# Mutating a minibinder against an endoribonuclease L-PSP/chorismate mutase-like protein

The surface covered by the binder was formed by two stretches of the target chain, each running from a loop into a helix. Together they presented a patch of isoleucine, leucine and phenylalanine side chains, bordered by polar and charged residues. The target was an endoribonuclease L-PSP/chorismate mutase-like domain-containing protein from Alphaproteobacteria, possibly one domain of the full protein, and the binder was a helical miniprotein of 70 residues.

Target sequence: MSNFLSEKLNTLNVFKNSKQTSLANYRPYVITKNLVFISGQLPIKEKTLLHTGKVGKNISIVETKKSLEIATYNLLWTLSDAIDEYKNVKNTKCINLKGYLNCINNFDEHSLLFNTASDIIIEILGVENGSHSRSVIGVNSLPKNSPVEIDGVFSLIK

Starting binder sequence: SNRILNDTERLYLGALRAALEEGASREQIVRHARDALDNGVRAADIRRVFQANPNYSEGDFQDVLRRARA

The two are predicted to dock like this:
């Protein structure tokens, strides 16, 4: 199935992970009214994490930006699935992003670093629909020793 | 000479500073310095990050800089 978002991602040659079958006690997204709450995305491409470890220790700034890029595109692909499920969606707005950085102590440029993700959202959705609220924090650890994780809330507008 | 740093400089120097404070391996520190240089950070600003940390000497900075440029 296709929609305006999946078409744009395909036009930009953004990699889409193959569908995974797994048992979990939570969903990739939940739609309530016109809001989509998307579960945290890891920077997984072709069933593997691009990098594992701590930002600022074994994971460089360049590697972190690439990881944020992959996780953001995974978030957008998950959003495209929600758009298909809701049906007749004409546009979407990014309401909120949460960034989680598995970073070393004393690293304090979370906000500048996470601009990598925010810039992609704004580029894909445009300024009006892509401008969003945000929190970015450092965390002690993330699943699979991932350097980053991103979740988001979007509105769907018919 | 406390120049105002742009966003890129702040990001790369912030990572280097944190790595020094955490006692990262010499190899990791060299990598941080190389990445900073590759993204336009001046060697003088890298030197200031080393100077601010009493556990590192001028010799440490010179070794790191040499290896980052190799």
């Amino acid at each position: 199935m296709s929609n305006f978002l999946s078409e744009k991602l395909n036009t930009l040659n953004v990699f889409k992970n193959s569908k995974q079958t797994s048992l979990a006690n939570y969903r990739p997204y939940v739609i309530t009214k016109n809001l989509v709450f998307i579960s945290g995305q890891l920077p997984i491409k072709e069933k593997t994490l691009l990098h594992t470890g701590k930002v600022g220790k074994n994971i460089s700034i360049v590697e972190t930006k690439k990881s944020l890029e992959i996780a953001t595109y995974n978030l957008l692909w998950t959003l495209s699935d929600a758009i298909d499920e809701y049906k007749n969606v004409k546009n979407t707005k990014c309401i909120n992003l949460k960034g989680y950085l598995n970073c070393i102590n004393n690293f304090d440029e979370h906000s500048l670093l996470f601009n990598t993700a925010s810039d992609i959202i704004i580029e894909i959705l445009g300024v009006e629909n892509g401008s969003h609220s945000r929190s970015v924090i450092g965390v002690n650890s993330l699943p699979k020793n991932s350097p980053v994780e991103i979740d988001g809330v979007f509105s769907l507008i018919k | 000479s406390n120049r105002i740093l742009n966003d890129t400089e702040r990001l790369y120097l912030g990572a280097l500073r944190a790595a020094l404070e955490e006692g990262a391996s010499r190899e990791q520190i060299v990598r941080h310095a190389r990445d900073a240089l590759d993204n336009g950070v001046r060697a003088a600003d890298i030197r200031r990050v080393f100077q601010a940390n009493p556990n590192y000497s001028e010799g440490d900075f010179q070794d790191v800089l040499r290896r980052a440029r190799a």

All structures and binding effects described here were computed, not measured.

In the starting design, helix 1 of the binder lay across target residues I61, I104, F107, L112 and L113, with binder R10 and R17 forming salt bridges to target E109 and D108, respectively. Helix 2 ran beside the target segment from G56 to E63. Each design was made from the best one so far, called the parent, and compared with it.

1. The first mutation, R10G, removed a helix 1 arginine that rested against target E109 and L112 and paired with the charge of E109. The design was expected to be a weaker binder than the parent, and it could not be placed on the target with confidence. Loss of the salt bridge and side-chain packing was a likely cause, and the flexibility of glycine may also have loosened the helix.

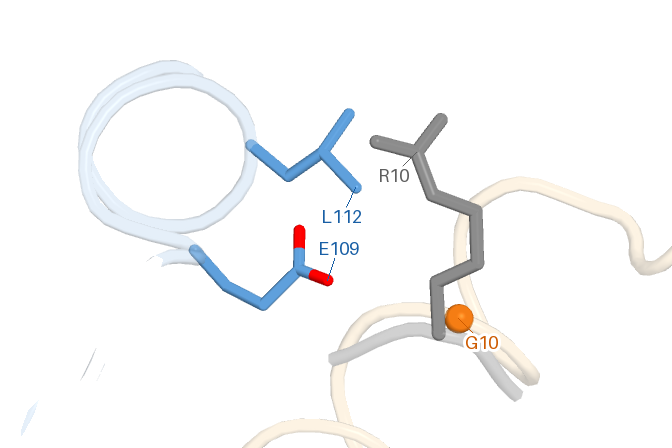
R10G is shown near target E109 and L112, with the old side chain in gray, the new residue in orange and the target residues in blue. Each close-up shows one of several predicted models, with close polar atoms joined by dashes; some don't hold up in repeat predictions, and the text doesn't count them.

2. A18Q lengthened a helix 1 alanine that sat against target I104 and F107. A much weaker binder was expected, and no reliable bound arrangement emerged. The alanine methyl probably occupied a tight, nonpolar space that could accommodate neither the bulk nor the polar amide of glutamine.

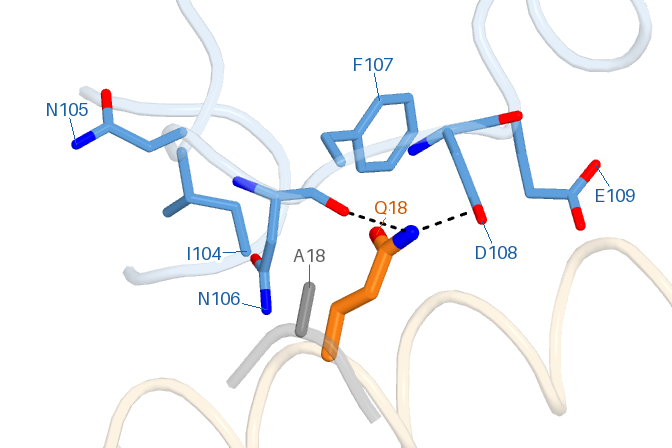
A18Q is shown beside the target stretch from I104 to E109.

3. A19W/E21K changed two helix 1 residues: A19 only grazed target G56 and I104, while E21 lay against target N106 and hydrogen-bonded to it. Predicted binding was about the same, so the parent was kept. W19 bonded to the backbone of target G56 and covered G56, K57 and I104, whereas K21 touched N106 without a hydrogen bond. Elsewhere, binder R31 gained a bond to the target K57 backbone, and binder R17 lost its bond to the N106 backbone. Gains and losses may have cancelled.

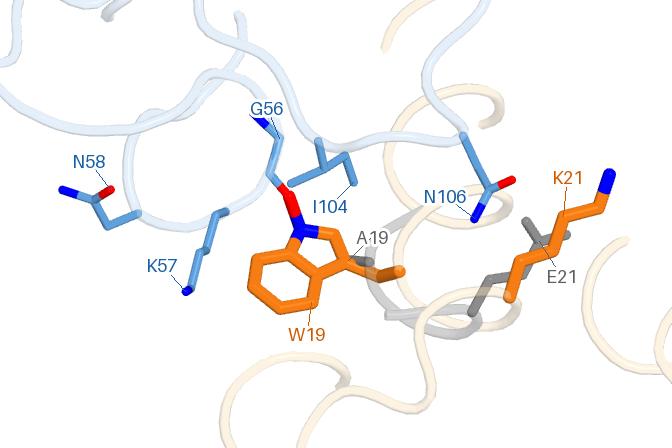
A19W/E21K is shown with target G56, K57, N58, I104 and N106.

4. Y12V/Q28Y replaced a helix 1 tyrosine touching target I61 and a helix 2 glutamine touching target K57. The design was expected to bind about as well as the parent and was not carried forward. V12 still met I61, and Y28 reached target N58 as well as K57. Binder T8 gained a hydrogen bond to target K65, while binder E21 lost its bond to target N106. Contact with I61 evidently did not require an aromatic ring.

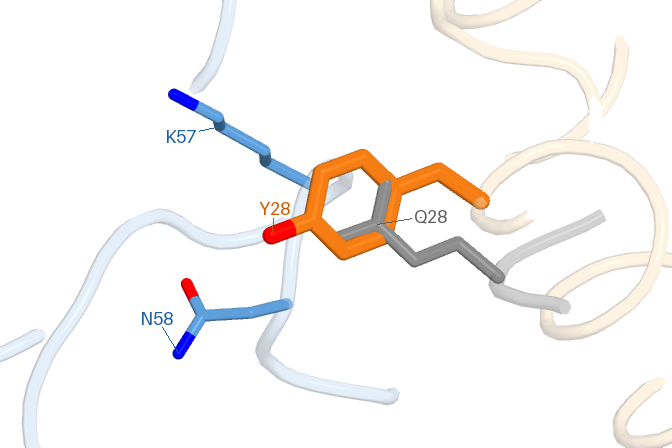
Q28Y is shown next to target K57 and N58.

5. L11S/G14V altered the middle of helix 1, where L11 nestled among target I61, F107, L112 and L113, and G14 lay just within reach of F107. The pair was expected to make a much weaker binder, and the complex could not be modelled confidently. Serine may have left the hydrophobic patch unfilled, or valine may have crowded F107; this design could not separate the two effects.

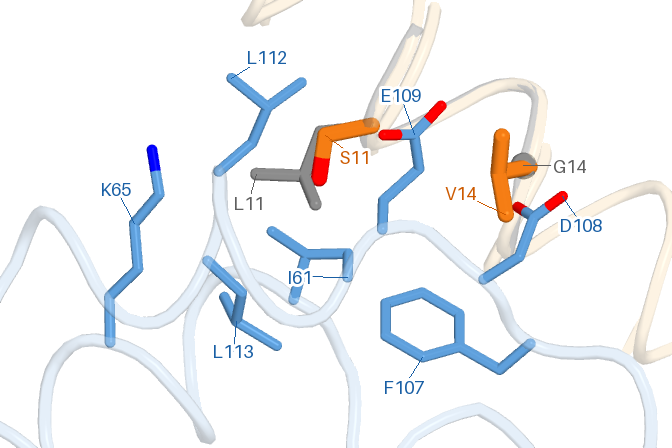
L11S/G14V is laid onto the parent's pose, among target residues including I61, F107, L112 and L113.

6. E22R reversed the charge of a helix 1 glutamate that leaned on target I104 and N105. The prediction was for a much weaker binder, with no dependable placement on the target. Arginine may have been too long for the site or been repelled by nearby target K57, but without a reliable structure the cause stayed uncertain.

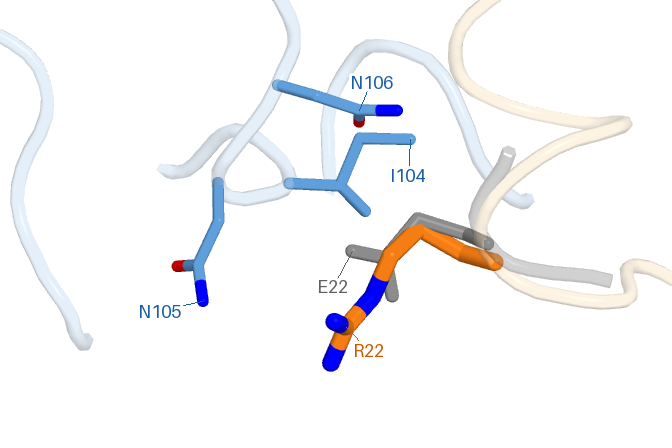
E22R is shown with target I104, N105 and N106.

7. D35E added a methylene group to a helix 2 aspartate that scarcely reached target S60. This design was expected to be a much stronger binder and became the parent. E35 hydrogen-bonded to S60 and to the backbone of target I61 and V62, and it also lay against V62. Backbone NH groups at the start of a helix lack partners within that helix and readily bond to a carboxylate. The extra length probably let the same charge reach them and cap the target helix.

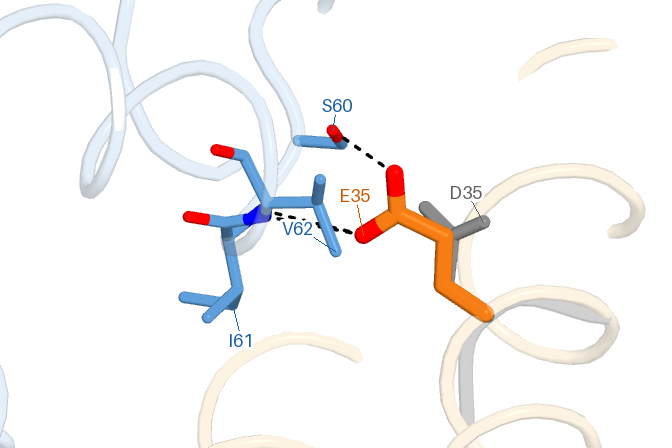
D35E is shown beside target S60, I61 and V62.

8. E58D shortened a glutamate in binder helix 4 that had no lasting contact with the target. Expected binding was essentially unchanged, and the parent stayed. D58 made no steady contact either, consistent with a conservative exchange away from the interface.

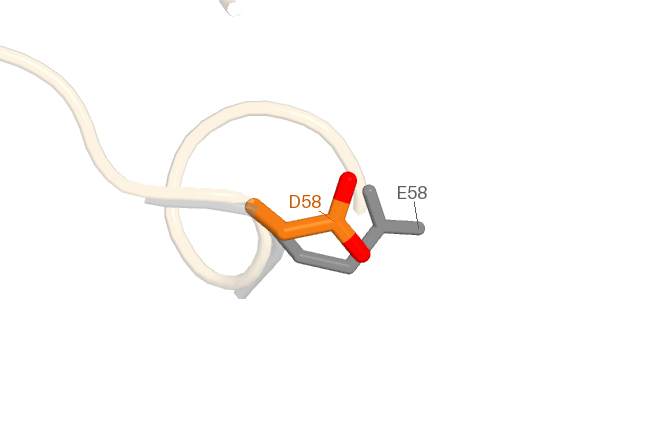
E58D is shown with no target residue close enough to be drawn.

9. A19S added a hydroxyl to the helix 1 alanine that brushed target G56 and I104. The result was expected to be a stronger binder, and the mutation was carried forward. S19 still touched those residues only lightly. Relative to the parent, binder L11 gained contact with target F107, and binder E22 lost a hydrogen bond to target N106. A small shift in the seating of the helix was possible, but the contacts did not clearly explain the gain.

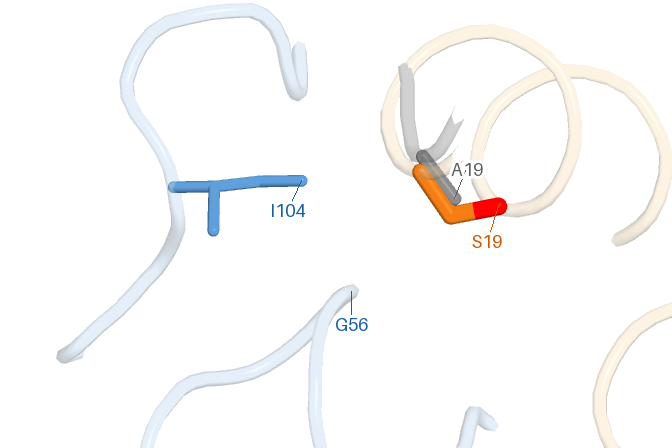
A19S is shown with target G56 and I104.

10. Q28L/A43V changed a helix 2 glutamine lying against target K57 and N58, along with a helix 3 alanine that had no steady target contact. A stronger binder was expected, and both mutations passed into the parent. L28 extended its packing to target S60, while V43 stayed off the interface. Binder S19 now bonded to the target G56 backbone as binder H32 ceased to, and binder A24 met K57. Leucine may have fitted the target loop better, although an effect of V43 on the binder's fold could not be excluded.

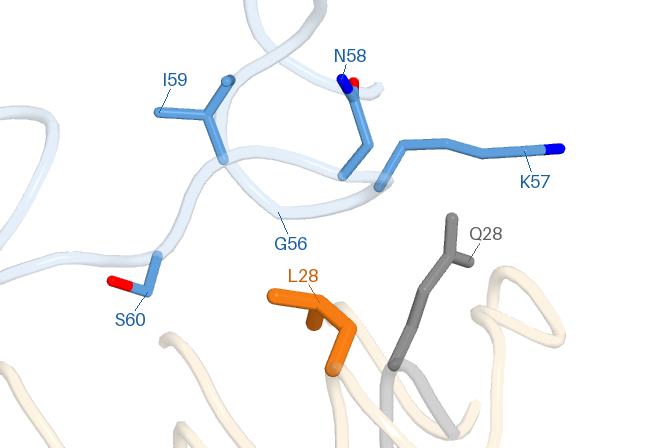
Q28L is shown along the target loop from G56 to S60.

11. T8E/G14S changed two helix 1 residues, of which T8 had no persistent target contact and G14 only skimmed target E109. The design was expected to be a much weaker binder and was set aside. Nevertheless, E8 formed a salt bridge with target K65, and S14 bonded to target D108 and touched F107 and E109. Meanwhile, binder S19 lost its bond to target G56, binder E22 its salt bridge to target K57, and binder L11 its contact with target L112. The new interactions may have come at the expense of the overall fit.

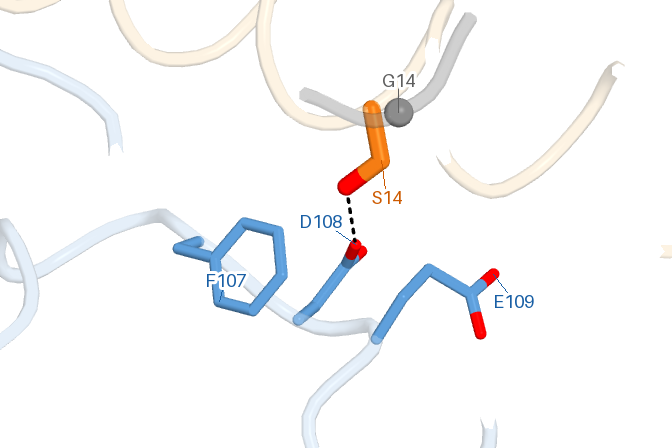
G14S is shown with target F107, D108 and E109.

12. D38E lengthened a helix 2 aspartate that made no regular contact with the target. It was expected to give a weaker binder. E38 found no steady partner, and binder A18 lost contact with target I104. The contacts offered no direct link between the mutation and that loss.

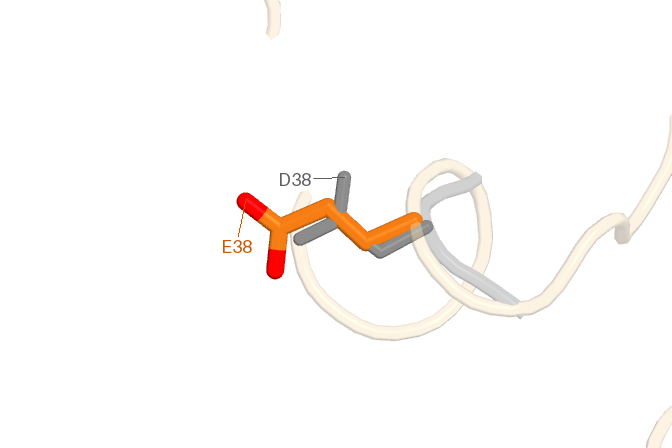
D38E is shown without target residues, since none lay close enough.

13. T8E was next made alone, at the helix 1 threonine that lacked a steady target partner. The prediction was for a much weaker binder than the parent. E8 again paired with target K65, but binder E22 and A24 lost their respective salt bridge and packing with target K57, and binder H32 lost a bond to the target I61 backbone. T8E was thus sufficient for a loss like that of design 11, perhaps because the new ion pair drew the binder away from the target loop.

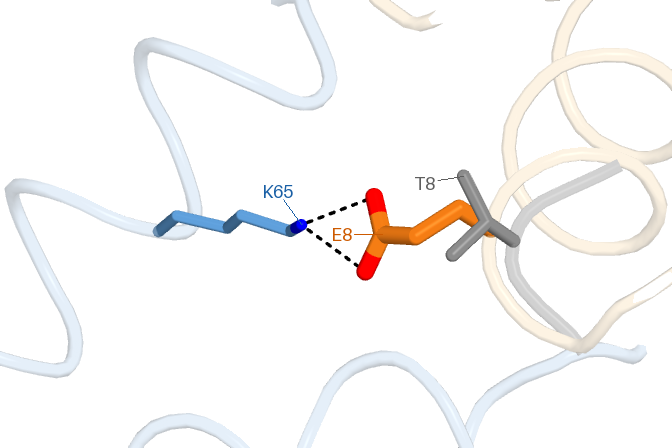
T8E is shown with target K65.

14. L11S, also made alone, replaced the helix 1 leucine that contacted target I61, L112 and L113 in this parent. A much weaker binder was expected, and its position on the target was uncertain. A small polar side chain presumably could not cover the hydrophobic patch. This mutation could account for the outcome of design 5, leaving the effect of G14V unknown.

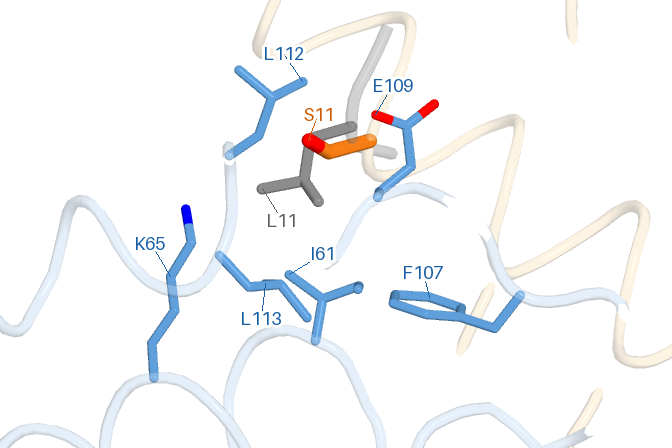
L11S is shown among target I61, K65, F107, E109, L112 and L113.

15. E35D shortened the helix 2 glutamate that bonded to target S60 and the backbone of I61 and V62. The design was expected to be a much weaker binder. D35 lost those bonds and made only glancing contact with S60, and binder S19, E21 and E22 lost polar interactions too. This mirror image of design 7 supported the inference that the reach of the carboxylate mattered, since its charge was unchanged.

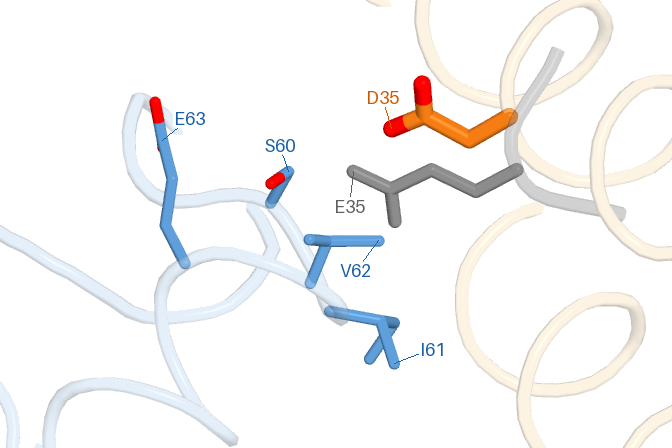
E35D is shown beside target S60, I61, V62 and E63.

16. G14S/H32L replaced the helix 1 glycine that skimmed target E109 and a helix 2 histidine that lay on target S60 and I61 and bonded to the I61 backbone. The combination was expected to be a stronger binder and became the parent. S14 hydrogen-bonded to target D108 and rested against E109, while L32 kept the packing of histidine without its hydrogen bond. Binder L11 and L28 gained contact with target F107 and G56, respectively. The added polar bond, a more hydrophobic neighbor for I61, or both may have helped.

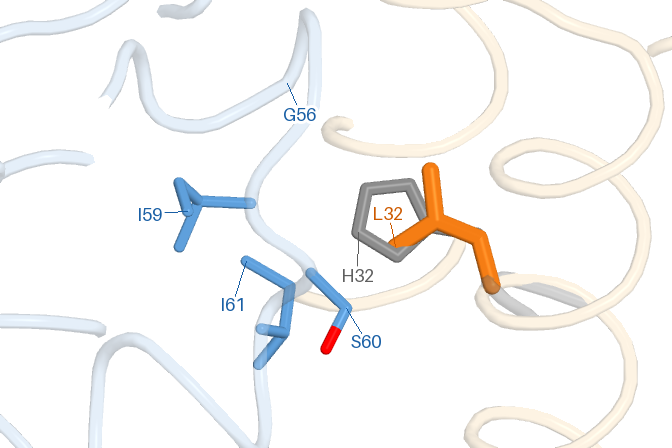
H32L is shown with target G56, I59, S60 and I61.

17. D7W/E21Y put aromatic residues toward both ends of helix 1, where D7 touched target L112 and E21 hydrogen-bonded to target N106. The expectation was a weaker binder. W7 still met L112, and Y21 lay against N106 without bonding to it. Binder E22 gained a bond to N106 but lost its salt bridge to target K57, and binder L11 lost contact with L112. Either ring may have disturbed its neighbors more than it added to the packing.

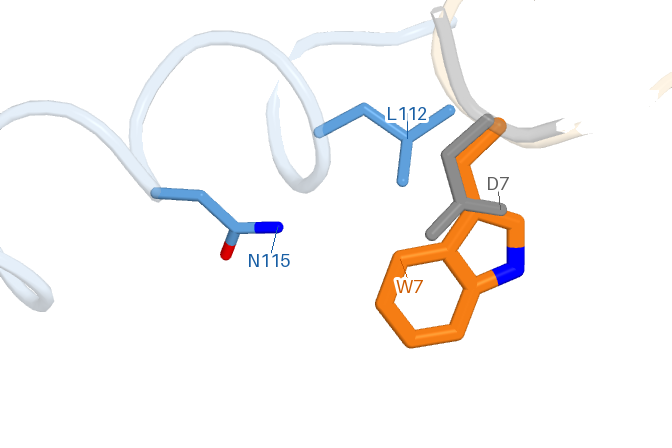
D7W is shown near target L112 and N115.

18. L28I moved the branch point of a helix 2 leucine that lay along the target loop from G56 to S60. The isomer was expected to be a weaker binder than the parent. I28 no longer reached G56, and binder R10, L11 and E22 lost interactions with target E109, L112 and K57, respectively. Because the two side chains are similarly hydrophobic, shape was the likely difference.

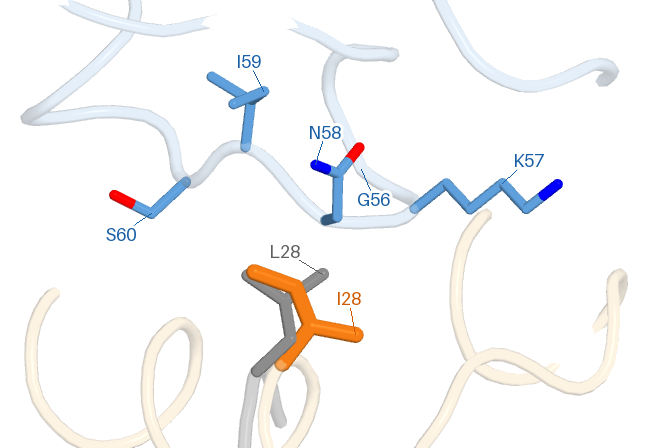
L28I is shown with target G56, K57, N58, I59 and S60.

The best design overall was design 16, which carried G14S/A19S/Q28L/H32L/D35E/A43V. It was expected to be a much stronger binder than the starting design, and its interface was predicted with confidence.

Final binder sequence: SNRILNDTERLYLSALRASLEEGASRELIVRLAREALDNGVRVADIRRVFQANPNYSEGDFQDVLRRARA

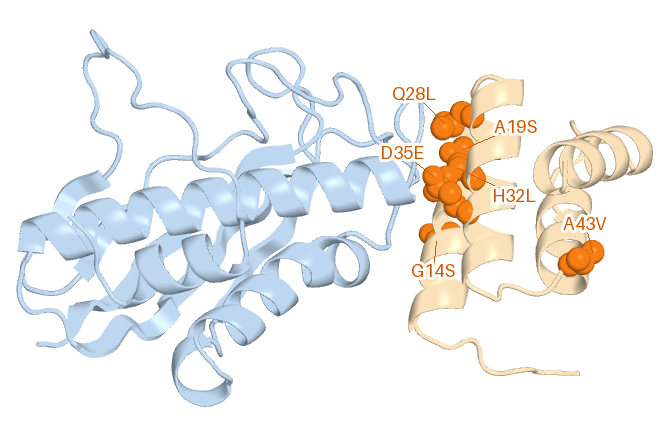
The final complex is shown with the target in pale blue, the binder in pale orange and the side chains that differ from the start as orange spheres.

On binder helix 1, the predictions favored a hydrophobic side chain such as leucine at position 11, covering target I61, F107, L112 and L113, and a small alanine at position 18, against target I104 and F107. Around this core they favored keeping binder R10 opposite target E109 and binder E22 near target K57. Serine was preferred to alanine at position 19, beside the target G56 backbone.

On helix 2, the clearest predicted preference was for glutamate at position 35, long enough to bond to target S60 and the backbone of I61 and V62. Leucine suited position 28 better than isoleucine against the target loop. Leucine at position 32 was favored together with serine at position 14 of helix 1, although their contributions were not separated.

The predictions argued against glycine at binder position 10, serine at 11, glutamine at 18, arginine at 22 and aspartate at 35. They also disfavored D38E, the D7W/E21Y pair, and glutamate at position 8 despite its salt bridge. Overall, they favored side chains sized to cover the hydrophobic patch and reach the exposed target backbone without displacing the contacts around them.